# A nanobody on the copper chaperone CopZ: edits at the binding interface

## The starting design and how it sits

The target is the copper chaperone CopZ from *Picrophilus oshimae*, a small protein of a family that carries copper to partner proteins; the sequence used may be one domain of it.

Target sequence: MTKMKVTLKVYGMTCDDCVLHVKKGLEQVGKNVKVSIDGNASLEIDDSIDPYKIPSLEVFSGRYKAQVREIKDE

The binder is a nanobody, a single antibody domain that reaches its target mainly through three loops, CDR1 to CDR3. Residues are numbered sequentially along each chain.

Starting design: EVQLQASGGGLVQAGGSLRLSCAASRSIDSFLMMGWYRQAPGKQRELVASIISSGRARYPDSVKGRFAISRDNAENTVYLQMNSLKPEDTAVYYCNTLDLGVRQFWGQGTQVTVSS

Modelled complex:
Amino acid sequence: MTKMKVTLKVYGMTCDDCVLHVKKGLEQVGKNVKVSIDGNASLEIDDSIDPYKIPSLEVFSGRYKAQVREIKDE
Amino acid sequence: EVQLQASGGGLVQAGGSLRLSCAASRSIDSFLMMGWYRQAPGKQRELVASIISSGRARYPDSVKGRFAISRDNAENTVYLQMNSLKPEDTAVYYCNTLDLGVRQFWGQGTQVTVSS
């Protein structure tokens, strides 16, 4: 089973509740989710998932926006 | 809501081929992935092919080189070409998608039976 590690920059997080919201959204699609208030985030996804669709997830359809920074095979 | 219509299953002798189709009720470019799973009696459902909008496909080793997934955006349909079929490929096959809310949608199963 192959996984990818995806690193994101997340905009629009202004408080710890915001960080938790984004983390919960990413946990729907991946594992080992890390989100920090400075906008750095990472997660592991199965290689069947389109990593370039992560910024299009519903959690990012409103006040939070994301950009893919790096994708690494593991 | 996404509706998936799977078809193409049947009975075939070992070494034969089948082509499965899965038509989606929405644009297949709007999904995180589309794929085919199979489940044999007493076993867990397993992924046998997936495809994303770039056309990149993934397969487990058990079917690699024998199965090919493809997509037709104009028809909102994905296909699974299954070649060199073995009795161990006997299962109910399900098409599946993951939308941008990370909700899963499943088609009805289609039985594939490979006789020796």
């Amino acid at each position: 089973m192959t996984k990818m590690k995806v690193t994101l920059k997340v905009y629009g997080m202004t408080c710890d509740d915001c960080v938790l919201h984004v983390k919960k959204g990413l946990e729907q699609v991946g594992k080992n989710v890390k989100v920090s208030i400075d906008g750095n985030a990472s997660l592991e996804i199965d290689d069947s998932i389109d990593p370039y669709k992560i910024p299009s997830l519903e959690v990012f359809s409103g006040r939070y926006k994301a950009q893919v920074r790096e994708i690494k095979d593991e | 809501e996404v509706q998936l219509q799977a078809s193409g299953g049947g009975l075939v002798q070992a070494g034969g081929s089948l082509r499965l189709s899965c038509a989606a009720s929405r644009s297949i470019d709007s999904f995180l992935m589309m794929g085919w799973y199979r489940q044999a009696p007493g076993k867990q459902r397993e992924l046998v092919a997936s495809i994303i909008s770039s056309g990149r496909a993934r397969y487990p080793d058990s079917v690699k080189g024998r199965f090919a997934i493809s997509r037709d955006n104009a028809e909102n349909t994905v296909y699974l070409q299954m070649n060199s079929l073995k009795p161990e490929d006997t299962a109910v096959y399900y098409c599946n998608t993951l939308d941008l809310g990370v909700r899963q949608f499943w088609g009805q199963g289609t039985q594939v039976t490979v006789s020796s």

In the modelled complex, the binder covers an acidic loop of the target (Asp47 to Asp50), the helix after it (Pro51, Lys53, Ser56), the adjoining Leu57 and Glu58, and a patch at Gln28 and Val29. From CDR1, Leu32 packs against Lys53 and Leu57 and pairs backbone to backbone with Asp50. From CDR2, Ile52 packs on Asp50, Ser53 hydrogen-bonds to Asp50 and Lys53, and Arg58 forms a salt bridge with Asp47. From CDR3, Leu100 packs on Lys53 and Ser56, and Val102 covers Gln28 and Val29.

Structures and binding outcomes here are all computed, not measured, and any of them could be mistaken. Each variant is made from the reference, meaning the best design so far, and is compared with it.

## L32I/I52Y

Modeling suggests that, upon L32I in CDR1 and I52Y in CDR2, the binder loses much of its affinity for the target. The reference stays. Leu32 packs on target Lys53 and Leu57, and Ile52 on Asp50, but the variant is not placed reliably on the target, so its new contacts cannot be read. Both edits keep sizeable side chains, and the contacts do not explain the drop.

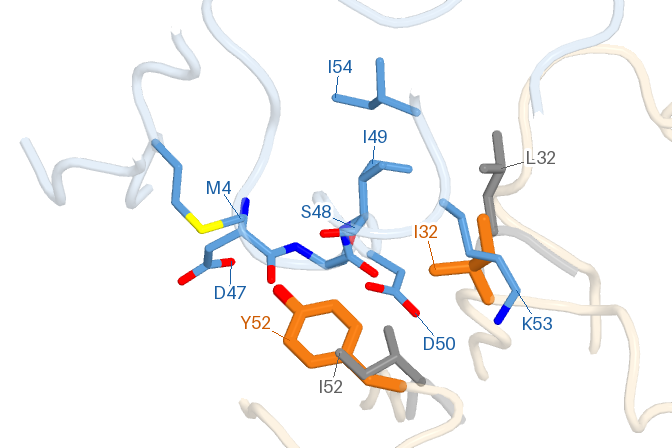
L32I/I52Y laid onto the earlier design's pose, near target Asp47, Asp50 and Lys53; old side chains are gray, new ones orange and target residues blue. Here and below, any dashes link polar atoms that lie close in one sampled model; a bond that most other predictions lack is treated as absent in the text.

## I52Y/S53A/G101Y

So, the I52Y/S53A/G101Y variant, with two edits in CDR2 and one in CDR3, versus the reference: the variant is predicted to bind tighter. It becomes the reference. Ile52 touches only Asp50, whereas Tyr52 packs on Ile49, Asp50 and Pro51 and its side chain hydrogen-bonds to the backbone of Asp47. Ala53 gives up the serine side chain's hydrogen bonds but makes one to Asp50 through its own backbone. Tyr101 packs on Glu58, which Gly101 only grazes. Arg56 loses its bond to the Asp47 backbone, and Leu100 its packing on Lys53. The larger side chains at 52 and 101 probably help, though the edits are not separated.

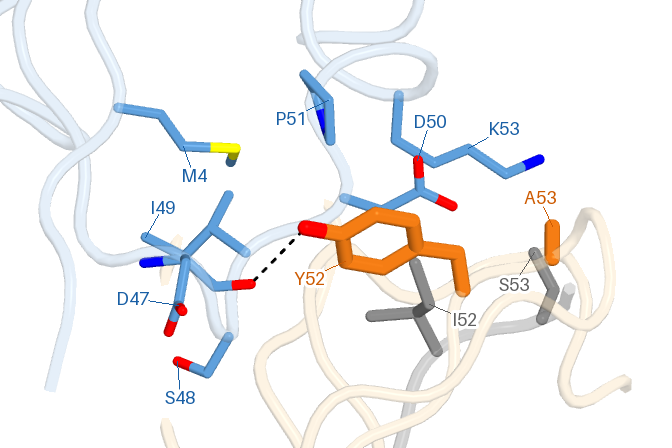
I52Y and S53A beside target Asp47, Ile49, Asp50 and Pro51.

## Y101K

Variant Y101K on the binder, in CDR3; predicted affinity increased relative to the reference. The variant is carried forward. Tyr101 and Lys101 both pack on target Glu58, so the contact list alone does not show the difference. A likely reason is charge: lysine is positive and glutamate negative, while tyrosine is neutral.

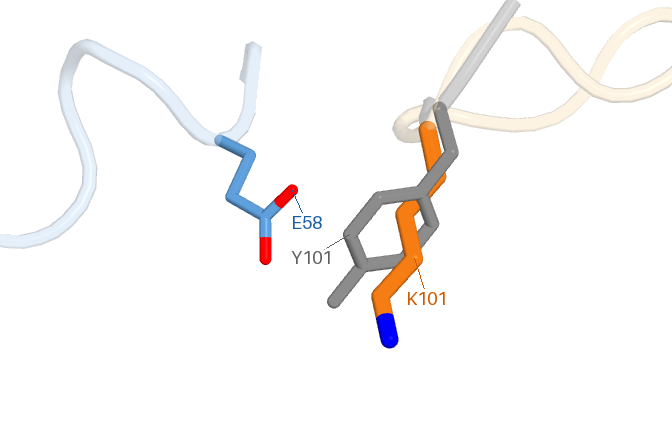
Y101K beside target Glu58.

## L32F/R56Q/L98F

Under L32F in CDR1, R56Q in CDR2 and L98F in CDR3, the interface with the target is predicted to become much weaker. The reference is kept. In it, Leu32 packs on Lys53 and Leu57, Arg56 forms a salt bridge with Asp73, and Leu98 makes slight contact with Ile49. No dependable placement emerges for the variant. Phenylalanine is bulkier than leucine, and crowding at 32 or 98 may contribute, but the three edits cannot be told apart.

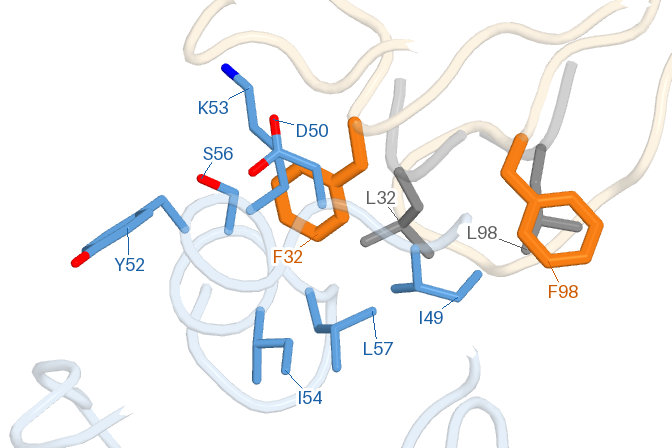
L32F and L98F laid onto the earlier design's pose, near target Ile49, Asp50, Lys53 and Leu57.

## Y52K/R56K/V102N

If Y52K and R56K in CDR2 and V102N in CDR3 go ahead together, the reference is expected to be by far the better binder of the target. It remains in place. Tyr52 packs along Asp47, Ile49, Asp50 and Pro51, Arg56 pairs with Asp73, and Val102 covers Gln28 and Val29. The model cannot settle where the variant sits. Lysine lacks tyrosine's aromatic ring, which may cost packing at 52, but the shares of the other two edits are unknown.

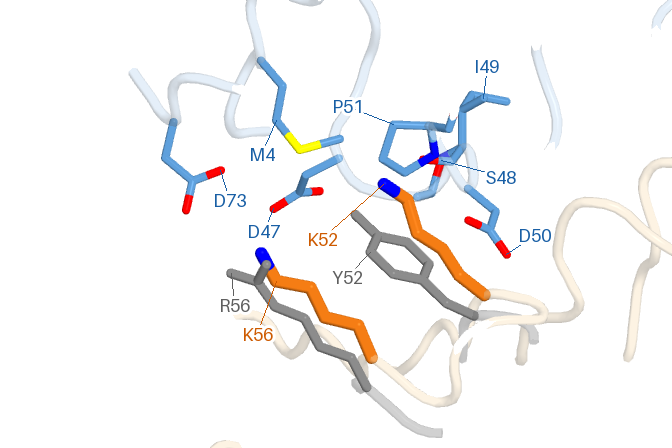
Y52K and R56K laid onto the earlier design's pose, near target Asp47, Ile49, Pro51 and Asp73.

## R58K

R58K, in CDR2, on the target: probable wash. With no predicted gain, the reference does not change. Arg58 packs on Asp47 and forms salt bridges with Asp47 and Asp73. Lys58 packs on Met1 and Asp47 without a listed salt bridge, and Tyr52 loses its packing on Asp47. Lysine keeps the positive charge near these acidic residues, which may be why so little appears to change.

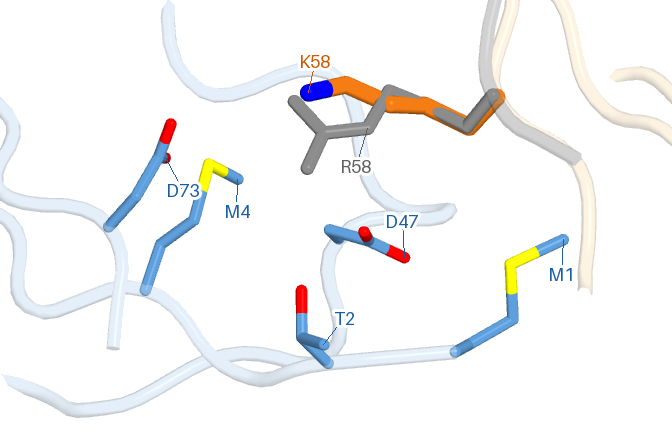
R58K beside target Met1, Asp47 and Asp73.

## L32I/L98I

Modeling suggests that, upon L32I in CDR1 and L98I in CDR3, the binder gains affinity for the target. The variant becomes the reference. Ile32 keeps the backbone pairing with Asp50 and the packing on Lys53 and Leu57, and adds Ile49. Met33 also gains contact with Ile49, while residue 98 still only brushes it. The extra nonpolar contact around Ile49 may account for the gain, although the edits are not tested singly. L32I fails earlier alongside I52Y in the starting design, yet here it succeeds with Tyr52 already present, so its effect seems to depend on the surrounding residues.

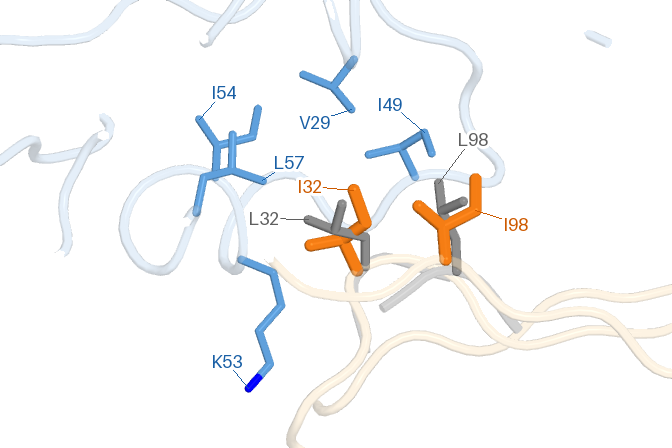
L32I and L98I beside target Ile49, Lys53 and Leu57.

## I32V/Y52G/R58P

So, the I32V/Y52G/R58P variant, edited in CDR1 and twice in CDR2, versus the reference: the variant is predicted to bind far weaker. The reference stands. Ile32 packs on Ile49, Lys53 and Leu57, Tyr52 spans Asp47 to Pro51, and Arg58 pairs with Asp47. None of the replacements can be located with confidence. Glycine has no side chain to replace tyrosine's, and proline has no charge to offer Asp47, so both losses are plausible causes.

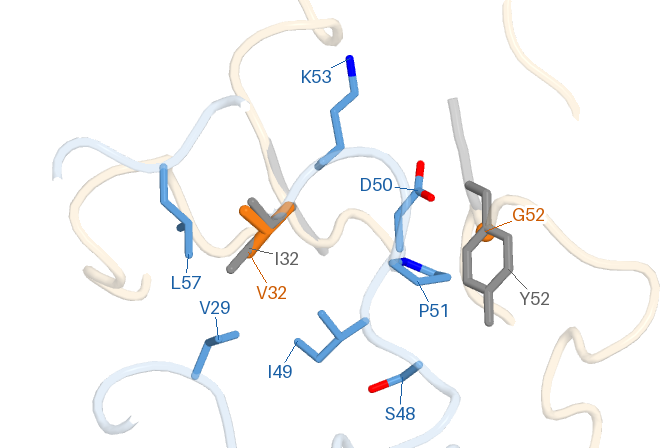
I32V and Y52G beside target Ile49, Asp50, Pro51 and Leu57.

## D29E/S50L/R58N

Variant D29E/S50L/R58N on the binder, with one edit in CDR1 and two in CDR2; predicted affinity strongly decreased relative to the reference. No edit is adopted. Asp29 hydrogen-bonds to Lys53 through its backbone, Ser50 packs on Ser48, and Arg58 holds its salt bridge with Asp47. The variant's pose is too uncertain to interpret. Asparagine is neutral, so a lost charge pair at 58 may matter, but the other edits could contribute as well.

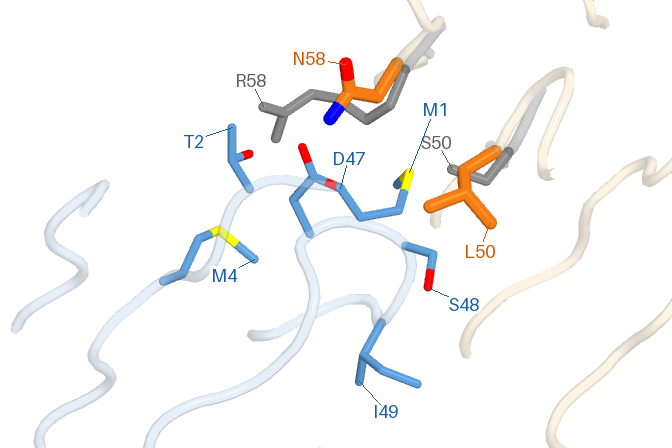
S50L and R58N laid onto the earlier design's pose, near target Met1, Asp47 and Ser48.

## K101R

Under K101R, in CDR3, the interface with the target is predicted to become neither stronger nor weaker. The reference keeps Lys101. Both side chains pack on Glu58, and Arg101 adds a salt bridge with it. The added bridge brings no predicted gain, perhaps because lysine already places a positive charge beside the glutamate.

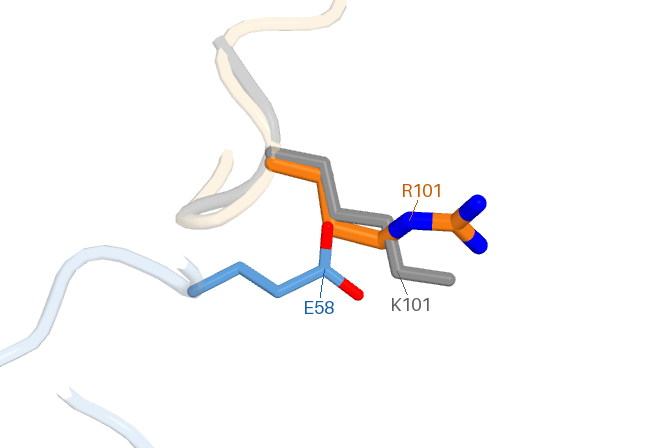
K101R beside target Glu58.

## I32L/Y52F/K101G

If I32L in CDR1, Y52F in CDR2 and K101G in CDR3 go ahead together, the reference is expected to be much the better binder of the target. It is retained. Leu32 exchanges contact with Ile49 for Val29, and Met33 loses Ile49 too. Phe52 still packs on Ile49, Asp50 and Pro51 and adds Ser48, but loses its contacts with Asp47, including the hydrogen bond. Gly101 only skims Gln28 and Glu58, though Arg103 now pairs with Glu58. Phenylalanine lacks tyrosine's hydroxyl, which fits the lost bond, but the overall drop cannot be assigned to one edit.

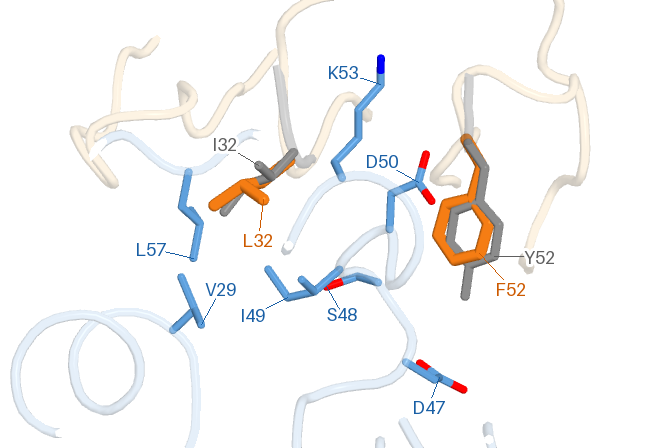
I32L and Y52F beside target Val29, Asp47, Ile49 and Asp50.

## I32N/Y52F/R58I

I32N in CDR1 with Y52F and R58I in CDR2, on the target: probable impairment, and a large one. The reference is unchanged. The edits affect the nonpolar contact of Ile32 with Ile49 and Leu57, the Tyr52 hydrogen bond to Asp47, and the Arg58 salt bridge. The prediction gives no trustworthy pose for the variant. A polar residue at 32 and a neutral one at 58 both suit their surroundings less well, which may explain part of the loss.

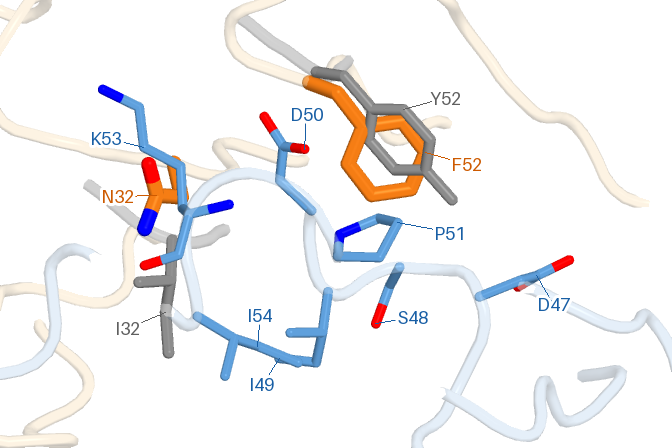
I32N and Y52F laid onto the earlier design's pose, near target Asp47, Ile49, Asp50 and Lys53.

## Y52H/R58L/L100R

Modeling suggests that, upon Y52H and R58L in CDR2 and L100R in CDR3, the binder loses a great deal of affinity for the target. The reference holds. Tyr52 and Arg58 both engage Asp47, while Leu100 packs on Ser56 and pairs backbone to backbone with Glu58. The variant's position remains unresolved. Leucine at 58 removes the charge that faces Asp47, a plausible contributor among three unseparated edits.

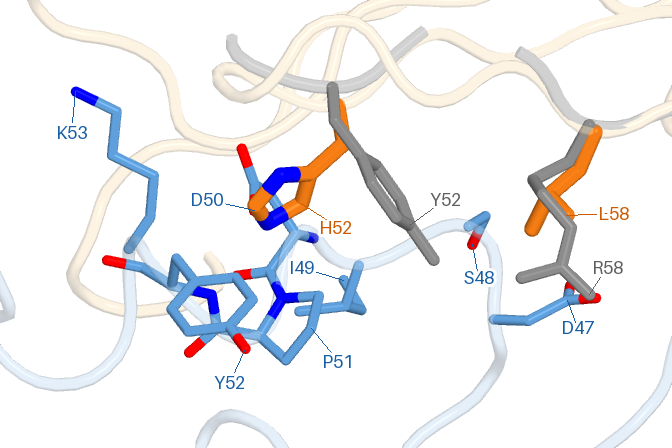
Y52H and R58L laid onto the earlier design's pose, near target Asp47, Ile49, Asp50 and Pro51.

## K101G

So, the K101G variant, a single CDR3 edit, versus the reference: the variant is predicted to bind far weaker. Lys101 stays. It packs on Glu58, whereas Gly101 loses that contact and comes only marginally near Ser48. With no side chain, glycine offers neither reach nor charge toward the glutamate. Because this edit stands alone, the predicted loss belongs to it.

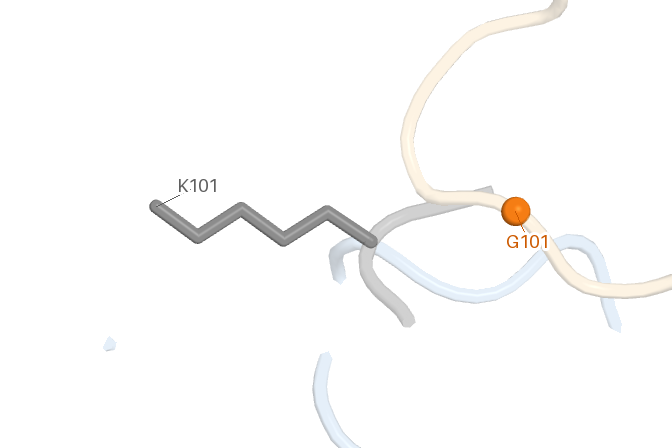
K101G, with the old binder laid onto the new pose; no target residue is close enough to be drawn.

## Y52N

Variant Y52N on the binder, a lone CDR2 edit; predicted affinity strongly decreased relative to the reference. Tyr52 is kept. Asn52 packs only on Asp50, losing Asp47, Ile49 and Pro51 along with the hydrogen bond to the Asp47 backbone. Arg56 gains a salt bridge with Asp47, but this does not rescue the prediction. Asparagine is smaller and has no aromatic ring, which probably explains the lost packing.

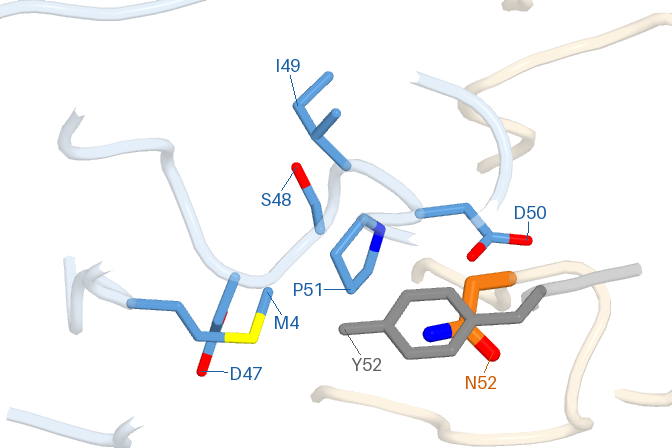
Y52N beside target Asp47, Ile49, Asp50 and Pro51.

## D29N/Y52R/L100I

Under D29N in CDR1, Y52R in CDR2 and L100I in CDR3, the interface with the target is predicted to become much weaker. The reference continues. Asn29 keeps the backbone hydrogen bond to Lys53, and Ile100 keeps its contacts with Ser56 and Glu58. Arg52 holds only Asp50 and Pro51, losing Asp47 and Ile49. Elsewhere, Ile32 loses Ile49 and Val102 loses Val29. The loss of the aromatic ring at 52 is the likeliest cause, though the other edits are not cleared.

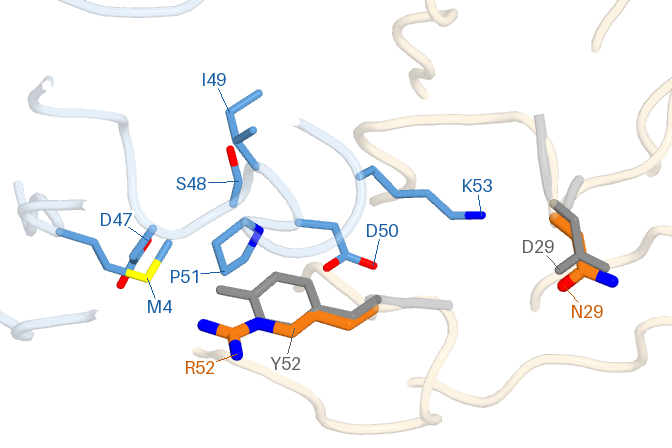
D29N and Y52R beside target Asp47, Ile49, Pro51 and Lys53.

## R58D/I98V/K101R

If R58D in CDR2 and I98V and K101R in CDR3 go ahead together, the reference is expected to be far and away the better binder of the target. It is not replaced. Arg58 pairs with Asp47, Ile98 lightly touches Ile49, and Lys101 packs on Glu58. The variant has no pose firm enough to compare. K101R alone is nearly neutral, so suspicion shifts to the other two edits; R58D sets a negative charge near Asp47, where repulsion is likely.

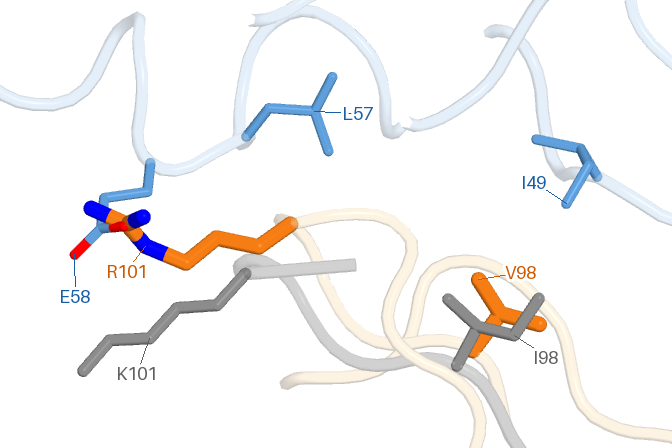
I98V and K101R laid onto the earlier design's pose, near target Ile49, Leu57 and Glu58.

## I98V/L100I

I98V/L100I, both in CDR3, on the target: probable impairment, again large. The reference is untouched. Ile98 makes only slight contact with Ile49, while Leu100 packs on Ser56 and pairs through its backbone with Glu58. The variant cannot be positioned with any certainty. Both edits exchange one nonpolar side chain for another, and the contacts do not explain so large a drop.

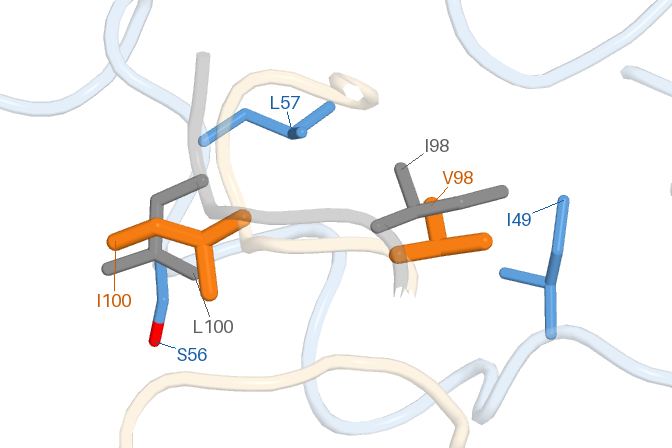
I98V and L100I beside target Ile49, Ser56 and Leu57.

## The best design

The best design is the reference set by L32I/L98I. It differs from the start by L32I, I52Y, S53A, L98I and G101K, and is predicted to bind far better.

Final design: EVQLQASGGGLVQAGGSLRLSCAASRSIDSFIMMGWYRQAPGKQRELVASIYASGRARYPDSVKGRFAISRDNAENTVYLQMNSLKPEDTAVYYCNTIDLKVRQFWGQGTQVTVSS

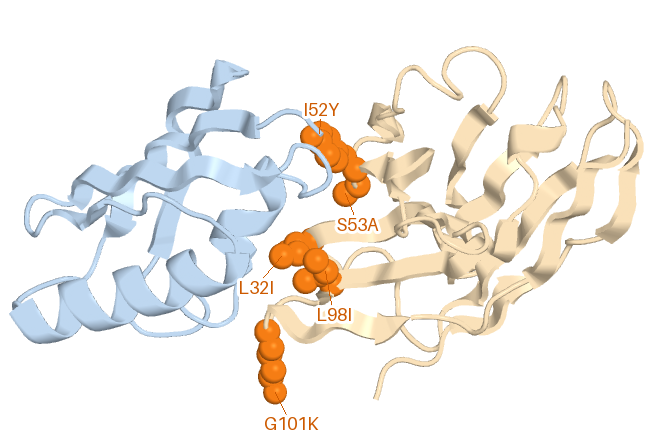
The whole final complex, with the target pale blue, the binder pale orange and the side chains that differ from the start as orange spheres.

## What this target wants from a binder

The predictions favor a tyrosine at 52, lying along Asp47 to Pro51. Asparagine there is heavily penalized on its own, and glycine, lysine, arginine, histidine and phenylalanine appear only in failing combinations. Ring and hydroxyl together seem to suit this loop best.

Position 101 favors a positive side chain beside Glu58. Lysine is predicted to beat tyrosine, arginine matches lysine, and glycine alone is costly. Position 58 likewise favors a positive charge near Asp47: arginine and lysine score alike, while proline, asparagine, isoleucine, leucine and aspartate all occur in failing groups.

Position 32 calls for a nonpolar side chain against Ile49, Lys53 and Leu57. Isoleucine is present in the best design, though its gain arrives together with L98I. Phenylalanine, valine and asparagine at 32 fail only in company, so their own effects remain uncertain.

In CDR3, the safest course is to keep Leu100, Val102 and Ile98. Changes at these positions accompany large predicted losses, but none is tested alone. The same caution covers Asp29 and Ser50. At 53, alanine is tolerated within a successful combination, where the backbone still reaches Asp50.

Above all, the predictions advise against removing the side chain at 101, shrinking the one at 52, or placing a negative charge at 58, with the last point resting on a combined variant.